# Side-chain swaps in a minibinder against an Ostreidae ribonuclease P protein subunit rpr2-like

Target sequence: MRKGVAAVEKRISYLFQLAHLCITSKDVDKDMCRYHVRNLKRISKKNVIRLHPDIKRKLCKHCDLLLYAGITAKVRVSKRPQRAVNVQCIECKSVKKYPCTNPEYKLWIEKCQDGKE

Starting binder, 92 residues: SKMLRILIRQGERLLEEAEEELEESGAGDDESARRVLEELRRMLEKLKKGRFSKKQFREMSRSLDRIMDKVIDIIINLAANVHESVVDFESN

The site on this rpr2-like protein was mostly helical. It combined a patch of Tyr14, Leu18, Leu21 and Cys22 with many basic residues, among them Lys3, Lys10, Arg11, Arg42 and Lys46, and the binder met it with helices 1 and 3. All structures and binding effects described here were computed, and none was measured.

Each mutant carried one swap and was compared with the template, the best design up to that point.

## The edges of the site and the contacts around Arg11

The first mutant changed binder alanine 79 to leucine, at a helix 3 position that only grazed target Gly4. Predicted binding was weaker. The leucine reached target Lys3, but binder Ile76 lost its contact with Gly4, so the added bulk may have displaced a useful neighbour.

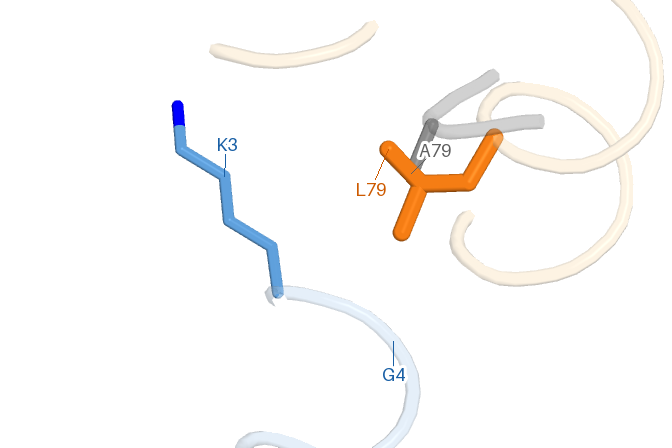
Alanine 79 to leucine near target Lys3 and Gly4, with the old side chain in gray, the new one in orange and target residues in blue. In every panel, a dashed line is a polar contact in that particular model; the discussion ignores those that don't recur across predictions.

In helix 1, glutamine 10 to glycine removed a side chain that hydrogen-bonded to target Arg11 and lay against both Arg11 and Tyr14. The swap weakened predicted binding, and the mutant could not be placed reliably on the target. Glycine offers no side chain to cover these residues and also tends to destabilize helices.

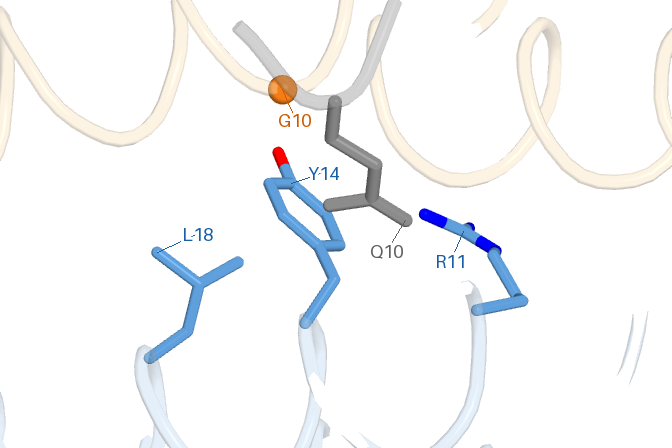
Glutamine 10 to glycine, with target Arg11, Tyr14 and Leu18.

Binder lysine 54, in helix 3, formed salt bridges with target Asp27 and Asp29 and was changed to leucine. Binding was predicted to be weaker. The leucine made no lasting contact with the target, probably because a shorter, uncharged side chain has little to offer these acidic residues.

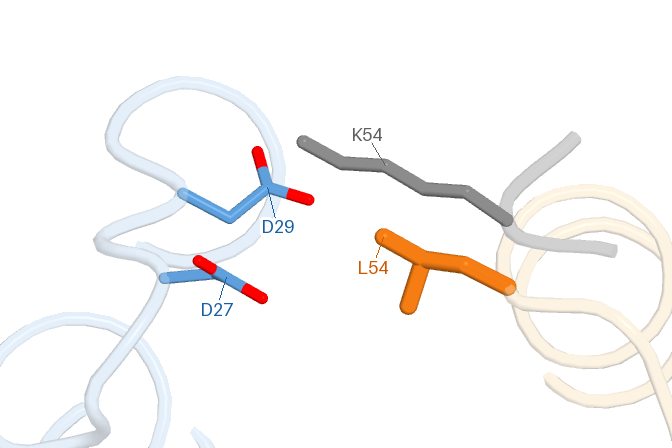
Lysine 54 to leucine, with target Asp27 and Asp29.

Aspartate 65 to leucine altered a well-connected helix 3 residue, which paired with target Arg11, hydrogen-bonded to Tyr35 and Asn39, and rested against Tyr35. Predicted binding was far weaker, and the binder's position became uncertain. Leucine can supply neither charge nor side-chain hydrogen bonds, so it likely left these polar groups without a partner.

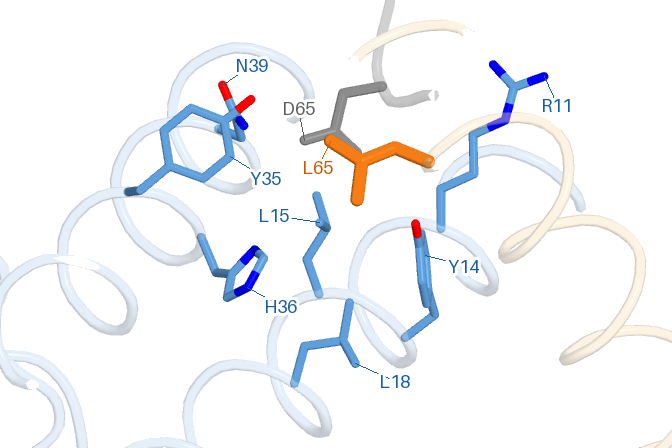
Aspartate 65 to leucine, with target Arg11, Tyr14, Leu15, Leu18, Tyr35, His36 and Asn39.

Aspartate 65 to asparagine kept the shape of the binder residue facing target Arg11, Tyr35 and Asn39 while removing its charge. This mutant had weaker predicted binding, though the loss was smaller than with leucine. It too lacked a dependable placement. Together, the two swaps suggested that hydrogen bonding had some value here but could not replace the negative charge.

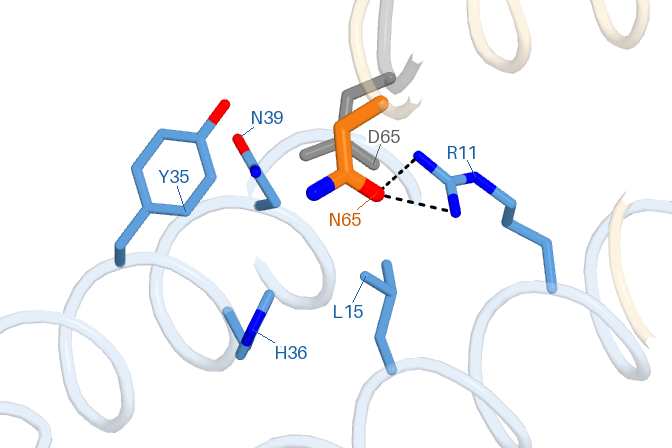
Aspartate 65 to asparagine, with target Arg11, Leu15, Tyr35, His36 and Asn39.

## The helix faces opposite target Lys10 and Gly4

Binder glutamate 17, whose carboxylate paired with target Lys10, was changed to proline. The result was weaker predicted binding, with no well-defined complex. Proline cannot form the salt bridge and may also have distorted helix 1, and this mutant could not separate the two effects.

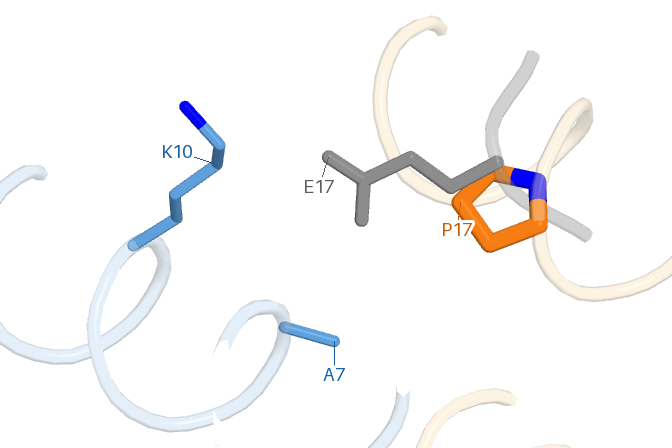
Glutamate 17 to proline, with target Ala7 and Lys10.

Alanine 80 to valine enlarged a helix 3 residue that had no consistent contact with the target. Predicted binding weakened. The valine also stayed clear of the target, while binder Arg9, on the other contacting helix, lost its contact with Tyr14. Valine suits helices less well than alanine, but the contacts offered no clear explanation.

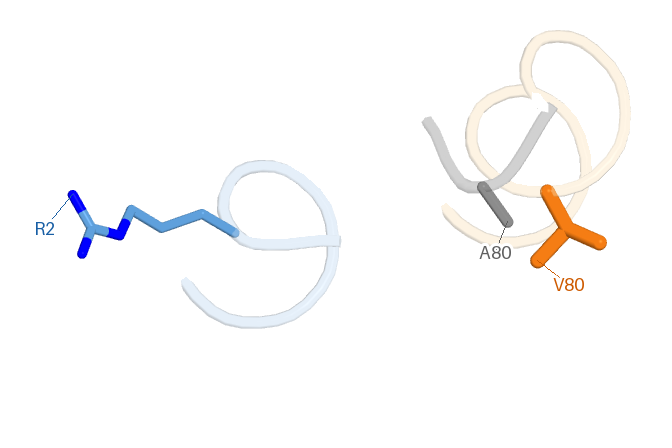
Alanine 80 to valine, with target Arg2.

## Helix 3 along the basic surface

Isoleucine 72 to arginine replaced a nonpolar binder side chain that lay against target Arg11. The predictions showed far weaker binding and no trustworthy arrangement of the two chains. Setting a long, positive side chain beside Arg11 probably exchanged close packing for repulsion.

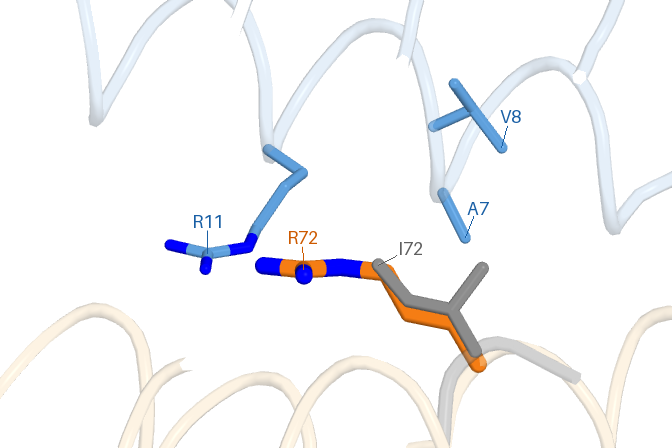
Isoleucine 72 to arginine, overlaid on the template's pose, with target Ala7, Val8 and Arg11.

One helical turn earlier, binder aspartate 69 formed a salt bridge with target Arg42, and it was changed to glutamine. Predicted binding became far weaker, and the model did not settle on a position for the binder. Glutamine is polar but neutral and longer, which suggested that this basic surface needed a well-placed negative charge.

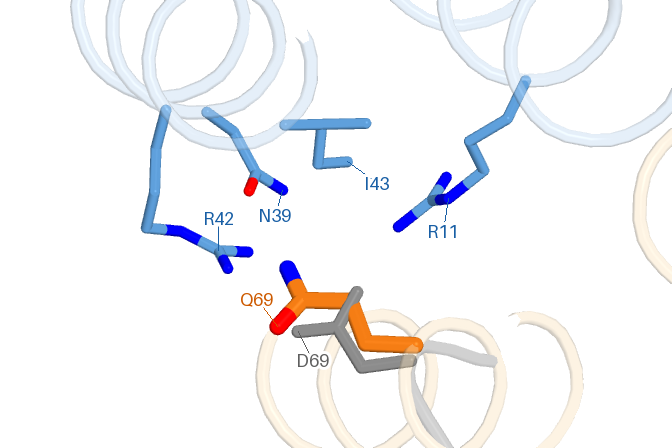
Aspartate 69 to glutamine, overlaid on the template's pose, with target Arg11, Asn39, Arg42 and Ile43.

## The surface from Lys10 to Leu18

Leucine 7 to alanine shortened the helix 1 side chain that contacted target Leu18. The mutant was predicted to bind more weakly, and its placement was unreliable. A methyl group was probably too small to reach the nonpolar patch.

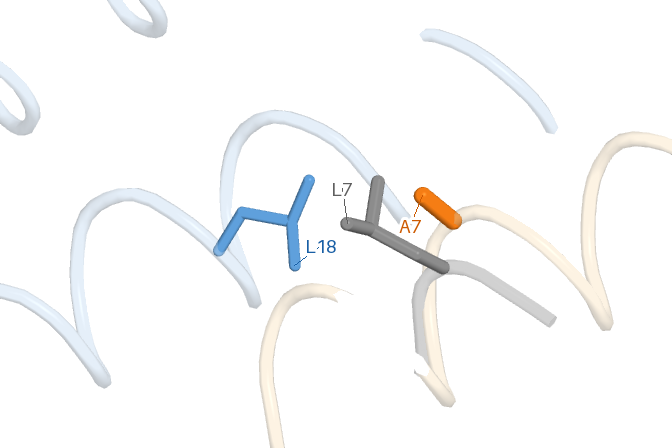
Leucine 7 to alanine, with target Leu18.

Glutamine 10 to lysine put a charge on the binder residue that hydrogen-bonded to target Arg11 and touched Tyr14. Far weaker predicted binding followed, without a credible bound structure. The loss exceeded that seen with glycine, consistent with repulsion from target Arg11 and nearby Lys10 adding to the cost of removing glutamine.

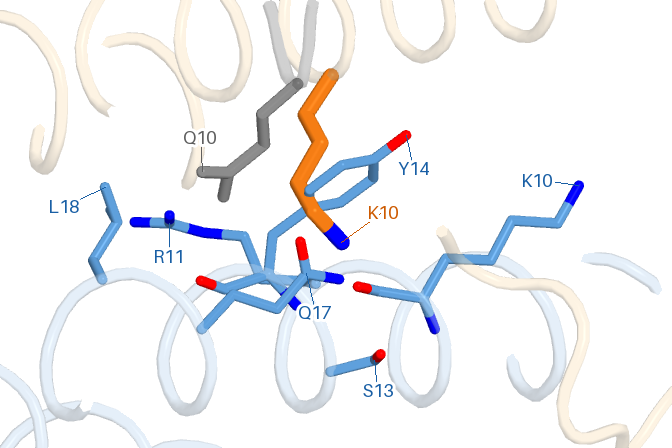
Glutamine 10 to lysine, overlaid on the template's pose, with target Lys10, Arg11, Ser13, Tyr14, Gln17 and Leu18.

Methionine 68 to isoleucine changed the shape of a nonpolar helix 3 residue resting on target Arg11. Predicted binding was weaker, and the binding geometry was left in doubt. Isoleucine is shorter and branches near the backbone, so it may have been unable to follow the arginine side chain as methionine did.

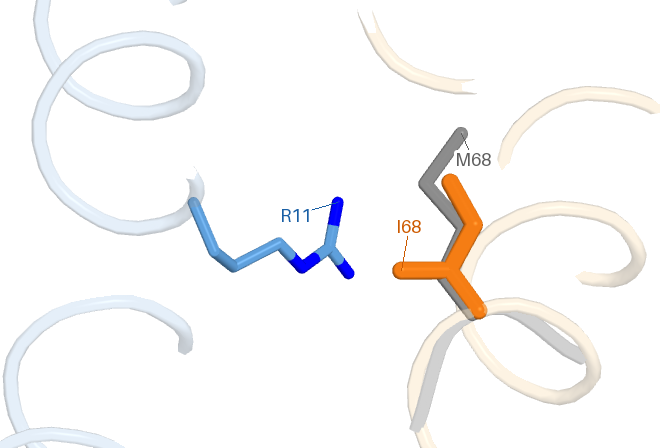
Methionine 68 to isoleucine, with target Arg11.

Leucine 7 to methionine placed a longer, unbranched side chain at the binder position touching target Leu18. Predicted binding was stronger, and this mutant became the template. Met7 kept the Leu18 contact and also reached Tyr14. Taken with the alanine result, this suggested that the position rewarded nonpolar reach.

The surrounding contacts shifted as well. Binder Ile6 moved from target Leu18 to Gln17, Met68 gained contact with Tyr14, and the backbone of Asp65 hydrogen-bonded to Arg11. Binder Arg9 left Tyr14, and Gln10 lost its hydrogen bond to Arg11.

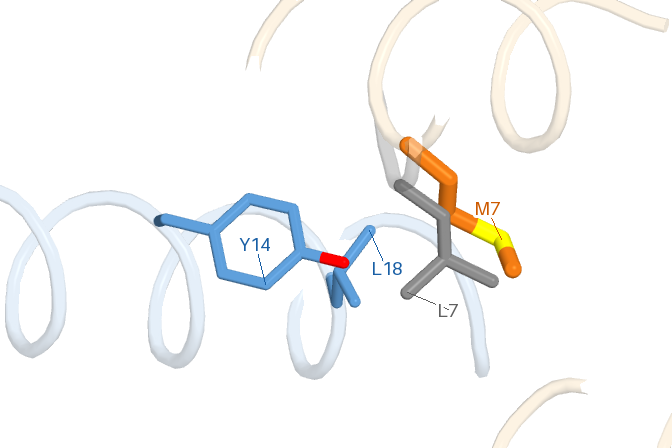
Leucine 7 to methionine, with target Tyr14 and Leu18.

On the Met7 template, glutamate 17 to isoleucine removed the binder's acidic partner for target Lys10. Binding was predicted to be far weaker, and no convincing complex emerged. Isoleucine disrupts helices much less than proline, so the lost salt bridge was the simplest explanation common to both swaps, although they were made on different templates.

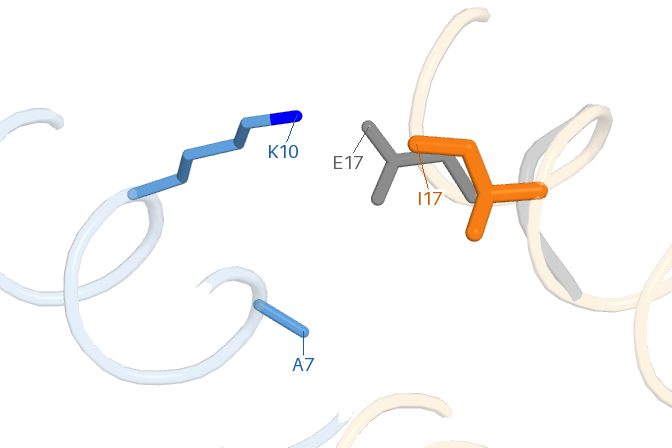
Glutamate 17 to isoleucine, overlaid on the template's pose, with target Ala7 and Lys10.

Binder glutamine 10, which by now touched only target Tyr14, was changed to tyrosine. The swap gave far stronger predicted binding and was carried forward with Met7 as the new template. Tyr10 lay against both Arg11 and Tyr14, and the model showed an added hydrogen bond from binder Asp65 to target Tyr35. A broad, neutral ring can cover an arginine and a neighbouring aromatic residue together. That would plausibly explain its advantage over glutamine, over glycine with no side chain, and over lysine with its positive charge.

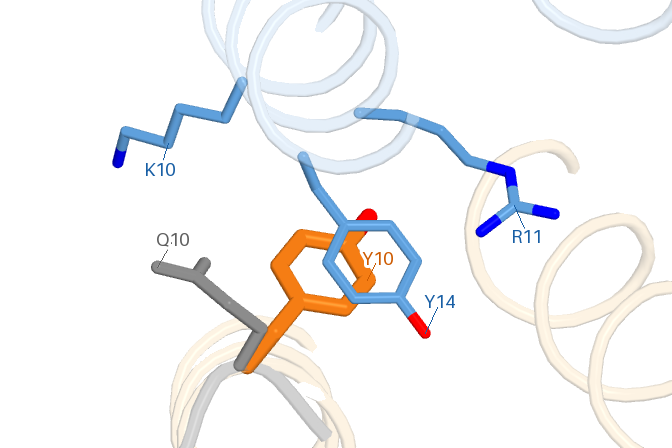
Glutamine 10 to tyrosine, with target Lys10, Arg11 and Tyr14.

## Positions near target Tyr35, Lys3 and Leu21

Arginine 62 to isoleucine replaced a helix 3 side chain that leaned on target Tyr35. Predicted binding was about the same, and the template was kept. Isoleucine maintained the Tyr35 contact, implying that packing mattered more than charge here. Elsewhere, binder Lys54 regained a salt bridge to target Asp27 that was absent from this template, while Ile76 lost contact with Gly4.

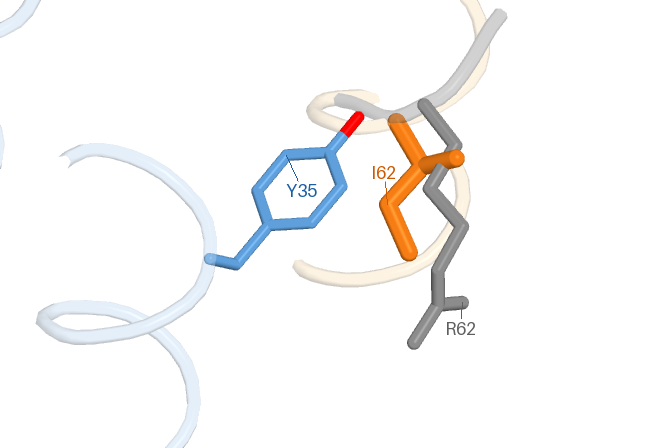
Arginine 62 to isoleucine, with target Tyr35.

Binder valine 82, in helix 3, made no persistent target contact and was changed to arginine. The swap left predicted binding essentially unchanged and was not retained. The arginine came close to target Lys3, but like charges probably cost little at this edge, where flexible side chains could turn toward solvent.

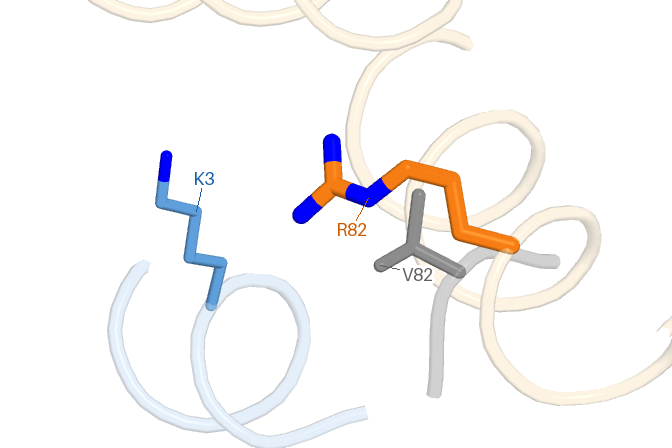
Valine 82 to arginine, with target Lys3.

Lysine 2 to asparagine shortened a residue at the start of helix 1 that rested on target Leu21. There was little difference in predicted binding, and the template stood. Asparagine only brushed Leu21, suggesting that the original contact had contributed little.

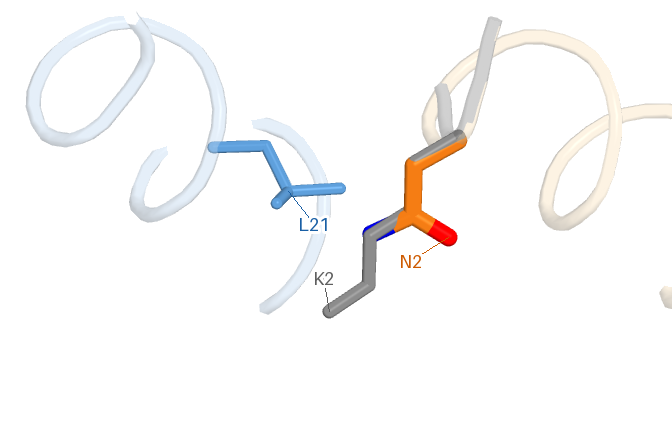
Lysine 2 to asparagine, with target Leu21.

## The resulting design

The best design combined leucine 7 to methionine with glutamine 10 to tyrosine. Its predicted binding was far stronger than that of the starting binder, and its interface was modelled with confidence.

Final sequence: SKMLRIMIRYGERLLEEAEEELEESGAGDDESARRVLEELRRMLEKLKKGRFSKKQFREMSRSLDRIMDKVIDIIINLAANVHESVVDFESN

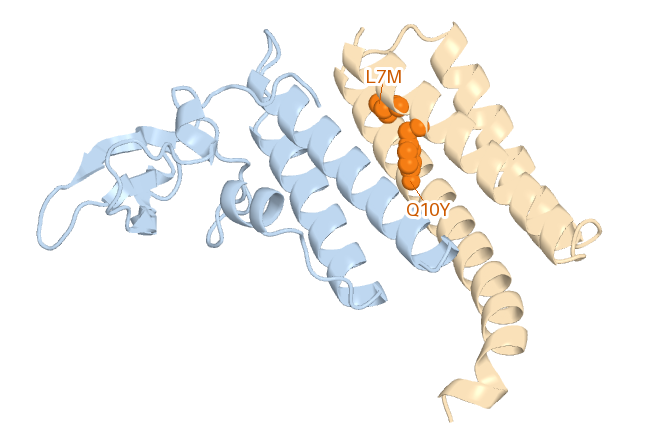
The whole final complex, with the target in pale blue, the binder in pale orange and the side chains that differ from the start as orange spheres.

## What the target wants from a binder

The predictions favored close, uncharged packing around target Arg11, Tyr14 and Leu18. Among the residues tried, this meant a long, flexible nonpolar side chain at binder position 7 and an aromatic ring at position 10, supported from helix 3 by Met68 and Ile72.

They also favored acidic side chains opposite the target's basic residues. Binder Asp65 paired with Arg11 and hydrogen-bonded to Tyr35 and Asn39, Asp69 paired with Arg11 and Arg42, and Glu17 paired with Lys10. Every neutral replacement at these positions weakened predicted binding. Binder Glu21 and Glu24 paired with target Lys3, and Asp73 with Lys46, but these were not varied. Near target Asp27 and Asp29, lysine was preferred to leucine at position 54, although its salt bridges did not persist in the final model.

The predictions argued against positive charge at binder positions 10 and 72, very small residues at 7 and 10, isoleucine at 68, and the bulkier residues tried at 79 and 80. Positions 2, 62 and 82 each tolerated the one swap tested, with no clear gain in predicted binding.